# Reading a minibinder's interface with a restriction endonuclease

A tryptophan on a helix stands out in this arginine-rich site on a restriction endonuclease, an enzyme that cuts DNA. Its intended partner is a 74-residue helical minibinder.

Target sequence: MFNTLIATAGEHRRELIELREDIQNVERKLCWHHRRISILEGDTPTDQVRASIAAMTWQTFERHVADLLRRDGCTDVVVRQARTDRGIDITGRAADGRSVAVQCKNRTGRVSVPSAEIQKFAGAARAIGQVDIALSVATCNFSSEAQAIADLSGVITVNRDELEAWSAGARLKALR

Starting binder: NLLDELTDEEYMEINKLAFEILAEYARENPEEYGVTEDMTDLEAFNKFYLKDEDGYYELGDKLIAEKRAEKAAQ

Predicted complex (target, then binder):
């Protein structure tokens, strides 16, 4: 009886661990969907788009983002060659005339963009004067601290999953 | 810490190296990944990535760690 109780408790412990993992996966999916509807409009990405984004991590990521801006109606889109503007990689103008500045962060691995990169970008956007829309676009996630700083600074973040959706045809609400 | 952070150029170098390693690995294991002789490096890489996303990210983490260790030794 006692040994059977211990074996049953061990089976329940394993089941609880597996359920916790399943709950965490669902929570990640819900967080992604919630964030997607807050910053994107349009259809869900395909798996081929995901592979294409991963392949771009060694290419000129900035050109791809510039093409997405143009697709979403931005004009005067310039990929900056001289980084004298300190962390601003692309400038442009939304269809409604608002000025746009973009930071691009091309990363592999499971690293996250740290808050210092957001602070640097926000400072650079302020230094050039009137920037109506500030985007930080990454091929990875942003740390929770980076996201908190972005929210306080008025910087809109686009992480890997959102970039994949944007690349697949979804549109950024901030540009409308 | 900003002093420990890799530069954008260093990340691009790591991304390029990860691409080259995995495209070659997929070509060396063509039956496993469905790679044919007429595929470009990009197509071979995509075959690896779609089959083993975790392997792509694990290699990236390893290359980043190696670069950080190299910088710390200078």
């Amino acid at each position: 009886m006692f040994n059977t109780l211990i074996a049953t408790a061990g089976e329940h412990r394993r089941e609880l661990i597996e359920l916790r993992e399943d709950i965490q996966n669902v929570e990640r999916k819900l967080c992604w969907h919630h964030r997607r509807i807050s910053i994107l409009e349009g259809d869900t990405p395909t798996d081929q788009v995901r592979a294409s984004i991963a392949a771009m991590t060694w290419q000129t990521f900035e050109r791809h983002v510039a093409d997405l801006l143009r697709r979403d109606g931005c004009t005067d889109v310039v990929v900056r060659q001289a980084r004298t503007d300190r962390g601003i990689d692309i400038t442009g103008r939304a269809a409604d005339g608002r000025s746009v500045a973009v930071q691009c962060k091309n990363r592999t691995g499971r690293v996250s963009v740290p808050s210092a990169e957001i602070q640097k970008f926000a400072g650079a956007a302020r230094a050039i004067g009137q920037v109506d829309i500030a985007l930080s676009v990454a091929t990875c996630n942003f740390s929770s601290e980076a996201q908190a700083i972005a929210d306080l600074s008025g910087v809109i973040t686009v992480n890997r999953d959102e970039l994949e959706a944007w690349s697949a045809g979804a549109r950024l609400k901030a540009l409308r | 810490n900003l002093l420990d952070e890799l530069t954008d150029e260093e990340y691009m170098e790591i991304n390029k190296l990860a691409f080259e390693i995995l495209a070659e690995y997929a070509r060396e294991n063509p039956e496993e990944y469905g790679v044919t002789e007429d595929m470009t490096d990009l197509e071979a890489f995509n075959k690896f990535y779609l089959k083993d996303e975790d392997g792509y990210y694990e290699l990236g983490d390893k290359l980043i760690a190696e670069k950080r260790a190299e910088k710390a030794a200078q």

Every structure here, and every gain, loss or tie, is estimated by computation rather than measured. Each trial makes swaps in the baseline, the best binder so far, and is compared with it.

## Trial 1

Problem: What do Y11->K in binder helix 1 and L50->A in helix 2 do?

Solution: The modelled interaction gets weaker. In the baseline, Y11 packs against target R107 and L50 against target D47. The variant has no reliable placement, so its contacts are unknown. Lysine may be repelled by the arginine, and alanine offers less packing surface.

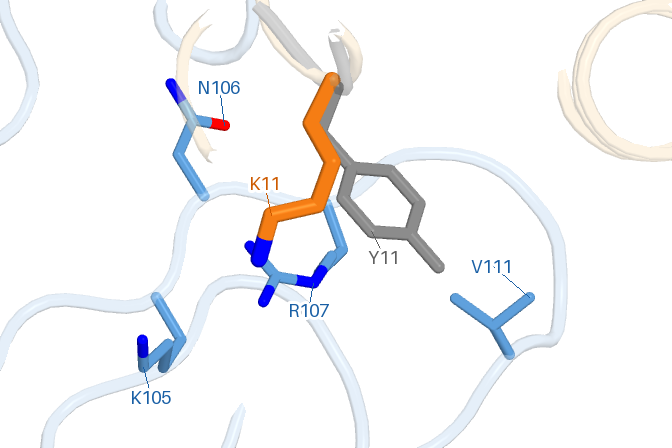
Y11->K near target K105, N106 and R107, with the old side chain gray, the new one orange and target residues blue. The close-ups each come from a single predicted structure, whose polar contacts are dashed; the text goes by what most predictions agree on, which may be fewer bonds.

## Trial 2

Problem: How does Y56->D, in binder helix 3, fare?

Solution: It is predicted to diminish binding. Y56 hydrogen-bonds to target T108, whereas the aspartate variant cannot be positioned with confidence. A short, charged side chain probably replaces neither the ring's reach nor its surface.

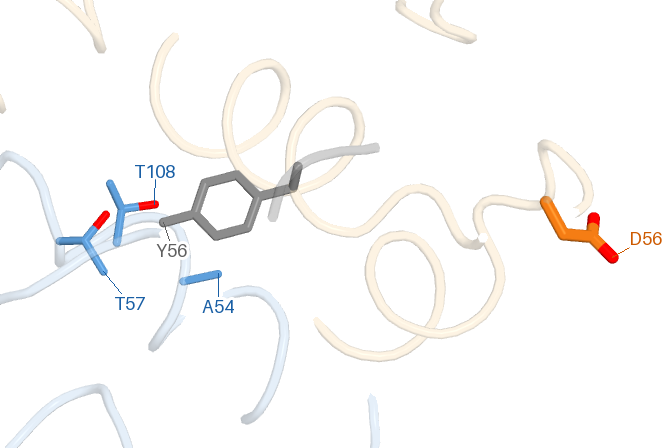
Y56->D beside target A54, T57 and T108.

## Trial 3

Problem: What follows from D8->E and M12->F, both in helix 1?

Solution: The modelled interaction stays about level, and the baseline stands. E8 keeps the aspartate's salt bridges to target K105 and R107 and packs on R83 and K105, though it lies near the target's like-charged E117. M12 only grazes target Q59, while F12 rests against target T57 and W58. The extra packing brings no net gain.

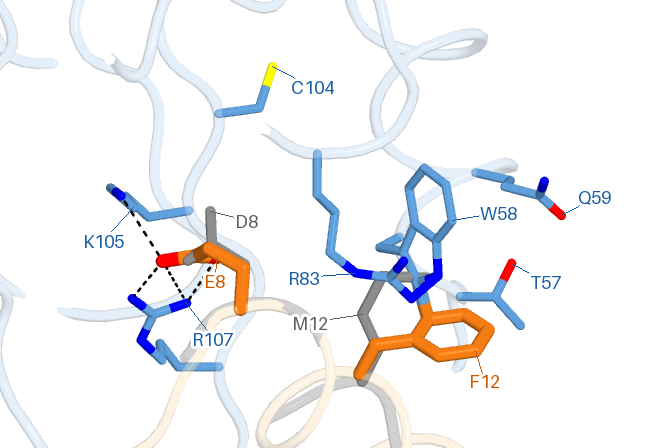
D8->E and M12->F among target W58, R83, K105 and R107.

## Trial 4

Problem: Does the binder benefit from F45->Y in helix 2 with Y56->K?

Solution: No, predicted binding declines. F45 lies on target A54 and A55, a nonpolar patch that may not suit an added hydroxyl, and K56 gives up the tyrosine that bonds to target T108. No dependable pose emerges, and either swap could be responsible.

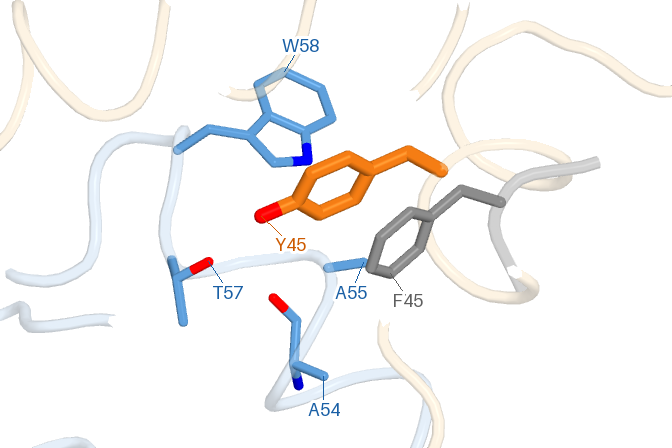
F45->Y near target A54, A55 and W58.

## Trial 5

Problem: What happens with Y11->L alone?

Solution: The modelled interaction weakens, with the binder's placement uncertain. A flat tyrosine ring can lie along target R107 and also offers a polar group. Branched, nonpolar leucine may be a poorer partner for that arginine.

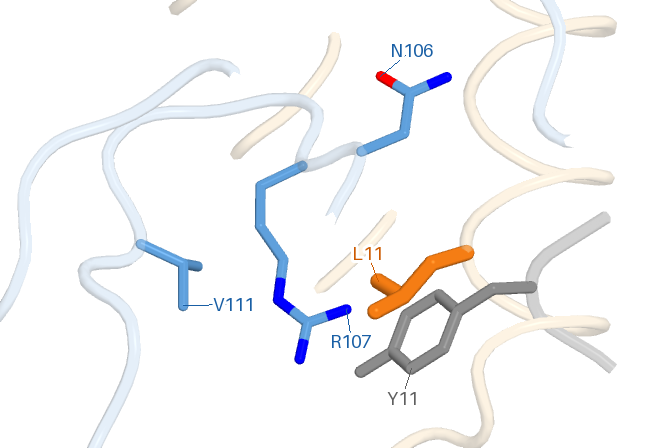
Y11->L next to target N106, R107 and V111.

## Trial 6

Problem: What is the effect of Y25->K in helix 1?

Solution: The swap is predicted to boost binding, and K25 enters the baseline. Neither side chain touches the target consistently, so contacts do not explain the gain. An indirect effect through the binder's fold or charge is possible.

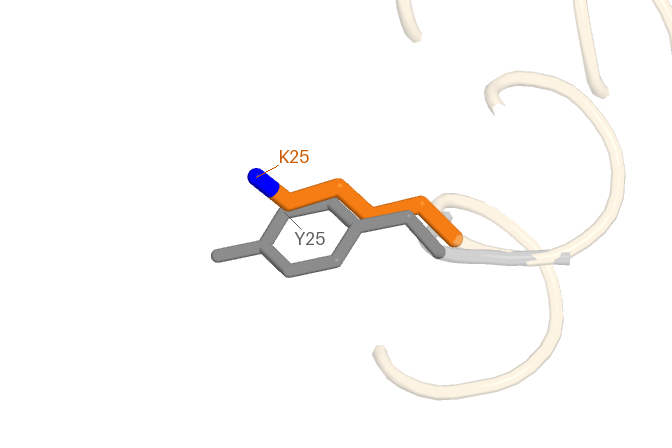
Y25->K, with no target residue near enough to draw.

## Trial 7

Problem: How do L42->R in helix 2 and I64->R in helix 3 turn out?

Solution: Together they are expected to diminish binding. L42 brushes target A55, and I64 packs against target V111. The variant finds no convincing pose, perhaps because it puts positive charges against nonpolar partners on an already basic surface.

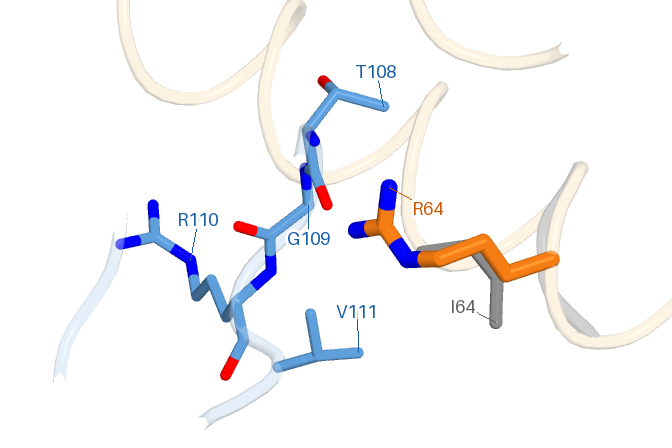
I64->R beside target G109, R110 and V111.

## Trial 8

Problem: What comes of D8->L with N46->W in helix 2?

Solution: The modelled interaction gets much weaker, and the pose becomes unreliable. Leucine cannot make D8's salt bridges to target K105 and R107. Tryptophan may also be too bulky where N46 sits against target A51.

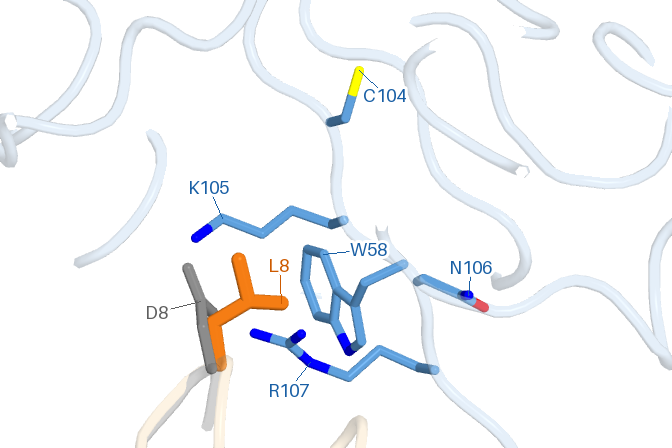
D8->L near target W58, K105 and R107.

## Trial 9

Problem: And D8->Y with F19->N, both in helix 1?

Solution: Predicted binding falls sharply, leaving no trustworthy placement. Y8 lacks the charge that pairs with target K105 and R107, while N19 replaces the ring covering target A55 with a small polar group. Both losses could contribute.

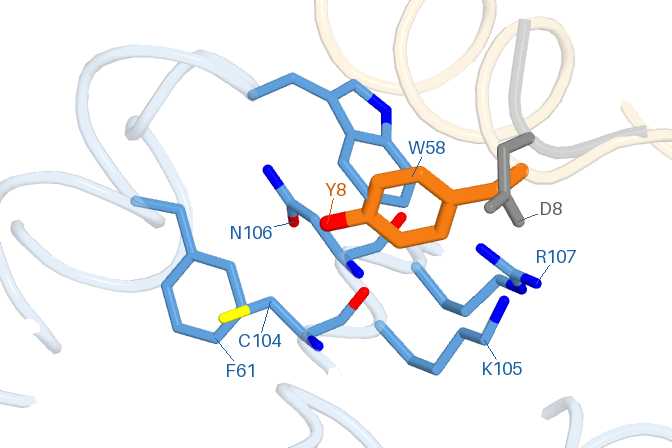
D8->Y among target W58, K105 and R107.

## Trial 10

Problem: What does the binder make of D8->N and Y11->R?

Solution: A large drop in binding is predicted. Asparagine keeps D8's shape without its charge, and R11 puts a positive group where tyrosine meets target R107. Both plausibly disfavor this basic patch, though no clear pose is available to check.

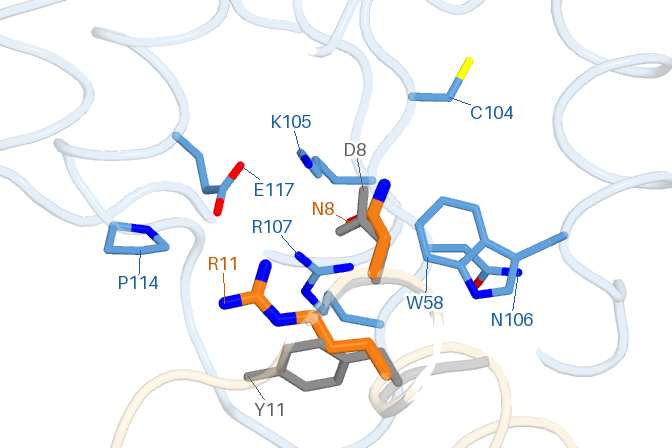
D8->N and Y11->R near target K105, R107 and E117.

## Trial 11

Problem: How does L50->K fare by itself?

Solution: The modelled interaction becomes far weaker. L50 packs against target D47 and A51. Lysine might seem a natural partner for that aspartate, yet the variant has no settled placement. Leucine's nonpolar packing appears to matter more than a possible salt bridge.

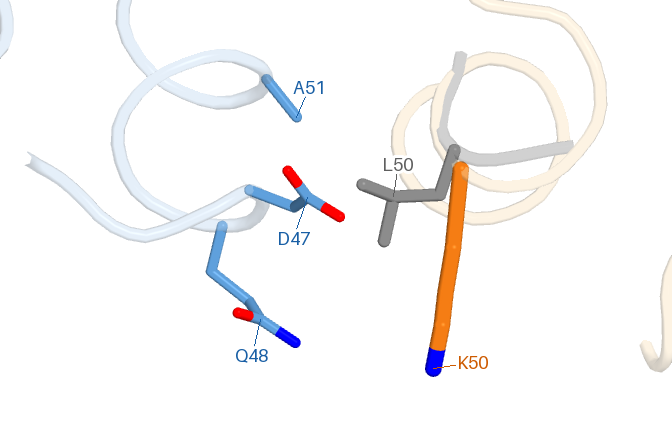
L50->K beside target D47, Q48 and A51.

## Trial 12

Problem: What does F19->D do alone?

Solution: It is predicted to diminish binding greatly, and the pose is left in doubt. F19 covers target A55, whose methyl group offers a carboxylate nothing. Even on a basic target, an acid seems to need a suitable local partner.

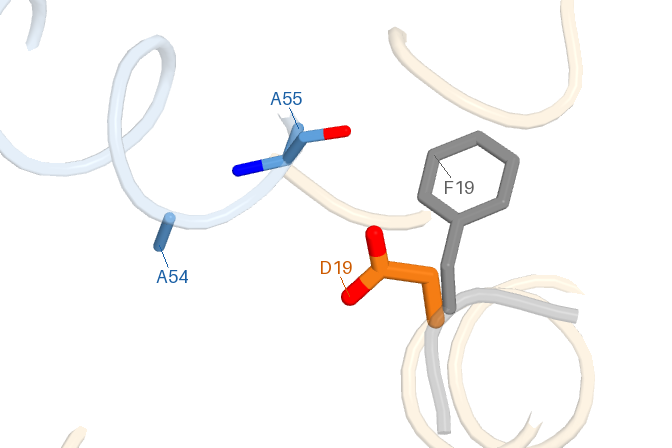
F19->D facing target A54 and A55.

## Trial 13

Problem: What results from E5->F, in the binder's opening loop, with D8->Q?

Solution: Computed binding is much weaker, with no credible pose. Both original acids sit near target E117, so removing them could ease repulsion. However, glutamine cannot form salt bridges with target K105 and R107. Every variant lacking an acid at position 8 fares badly, although each carries a second swap.

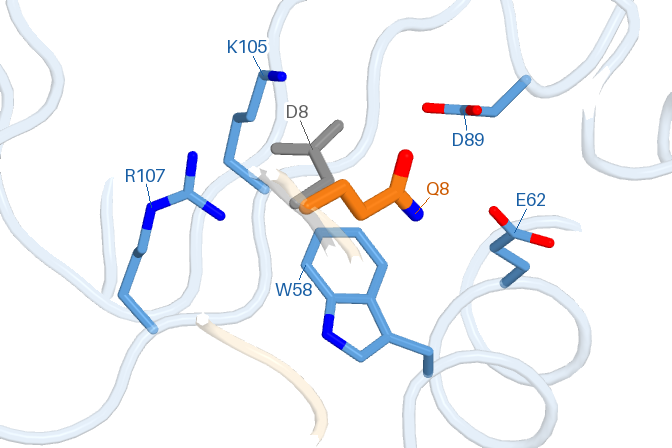
D8->Q near target W58, K105 and R107.

## Trial 14

Problem: What about I14->Y in helix 1 with F45->D?

Solution: The pair is expected to diminish binding severely. I14 only skims target T108, whereas F45 lies across target A54 and A55. A charge on that nonpolar patch is the likelier problem, but the swaps are not separated and the variant's placement is uncertain.

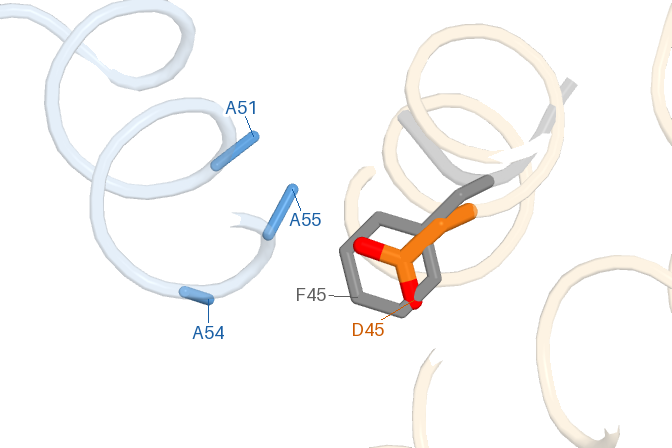
F45->D opposite target A51, A54 and A55.

## Trial 15

Problem: How do Y11->Q and Y49->F, the latter in helix 2, perform?

Solution: The modelled interaction gets much stronger, and both join the baseline. Q11 keeps the packing on target R107 and adds target W58, plausibly because it is slim, polar and uncharged. F49 covers target R50, A51 and A54 just as tyrosine does. Binder E53 gains packing on R50, while binder N15 and N46 lose packing on target T108 and A51, respectively. Y56's hydrogen bond to T108 also goes, so it appears dispensable. Neither swap can take sole credit.

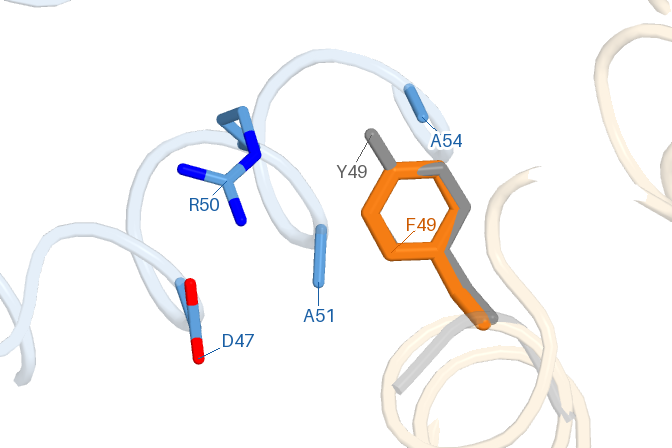
Y49->F against target R50, A51 and A54.

## Trial 16

Problem: What happens with F19->H and F49->Y?

Solution: Predicted binding decreases. H19 still packs on target A55 and adds a hydrogen bond to the backbone of target A54, while Y49 keeps the same partners as F49. Elsewhere, binder E9 gains a salt bridge to target R83 and I14 packs on target T108, but binder E53 and I64 lose packing on target R50 and V111. The new polar contacts apparently fail to compensate.

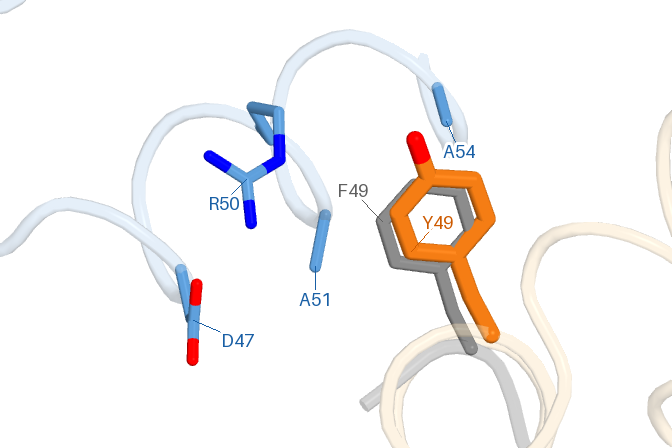
F49->Y beside target R50, A51 and A54.

## Trial 17

Problem: What do Q11->Y and F19->L bring?

Solution: The modelled interaction gets far weaker. Y11 retains target R107 but loses W58, and L19 still meets target A55, though without a ring. Binder N15 regains packing on target T108, while E53 loses its packing on target R50. The result fits a preference for Q11, but L19 may share the blame.

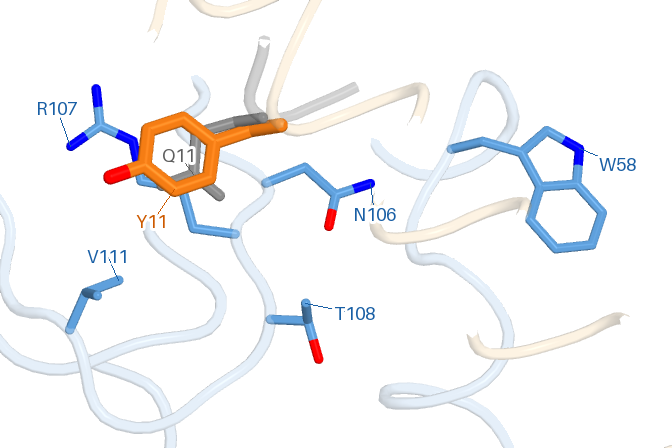
Q11->Y near target W58, R107 and T108.

## Trial 18

Problem: What is the outcome of E58->D and I64->V, both in helix 3?

Solution: They are predicted to boost binding, and both are kept. Binder E58 hardly reaches target R110, but the shorter D58 forms a salt bridge with it, as binder D54 loses its own. V64 preserves the packing on target V111, and binder I14 now packs on target T108. A better-placed acid may help, though neither swap is tested alone.

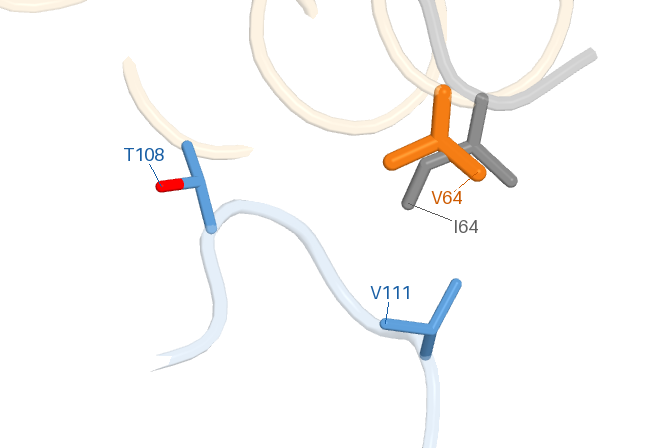
I64->V near target T108 and V111.

## The resulting design

The best design carries Y11->Q, Y25->K, Y49->F, E58->D and I64->V. Its interface is modelled with confidence, and its predicted binding is far stronger than the starting binder's.

Final binder: NLLDELTDEEQMEINKLAFEILAEKARENPEEYGVTEDMTDLEAFNKFFLKDEDGYYDLGDKLVAEKRAEKAAQ

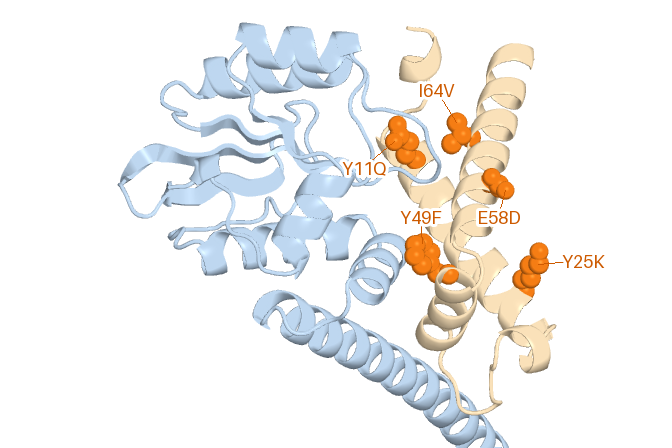
The final complex, with the target pale blue, the binder pale orange and side chains differing from the start as orange spheres.

## What this target wants

The predictions favor acids facing the target's basic residues. In the final model, binder D8 pairs with R83 and K105, binder E53 with R50, and binder D58 and D61 with R110.

They also favor nonpolar cover for the target's alanine-rich helix. Binder F19, F45, F49 and L50 spread over A51, A54 and A55, joined at A54 by the ring of binder Y56. Nearby, binder Y57 rests on target G109 and R110, and a branched nonpolar side chain at binder position 64 meets target V111.

At binder position 11, the best designs use glutamine, which in the final model packs on target W58 and hydrogen-bonds to R107. Binder M12 and N15 also lie against that tryptophan.

The clearest things to avoid, each predicted to diminish binding on its own, are leucine at binder position 11, aspartate at 19 or 56, and lysine at 50. Paired swaps also caution against losing the acid at 8, making 45 more polar, or adding positive charge at 11, 42 or 64.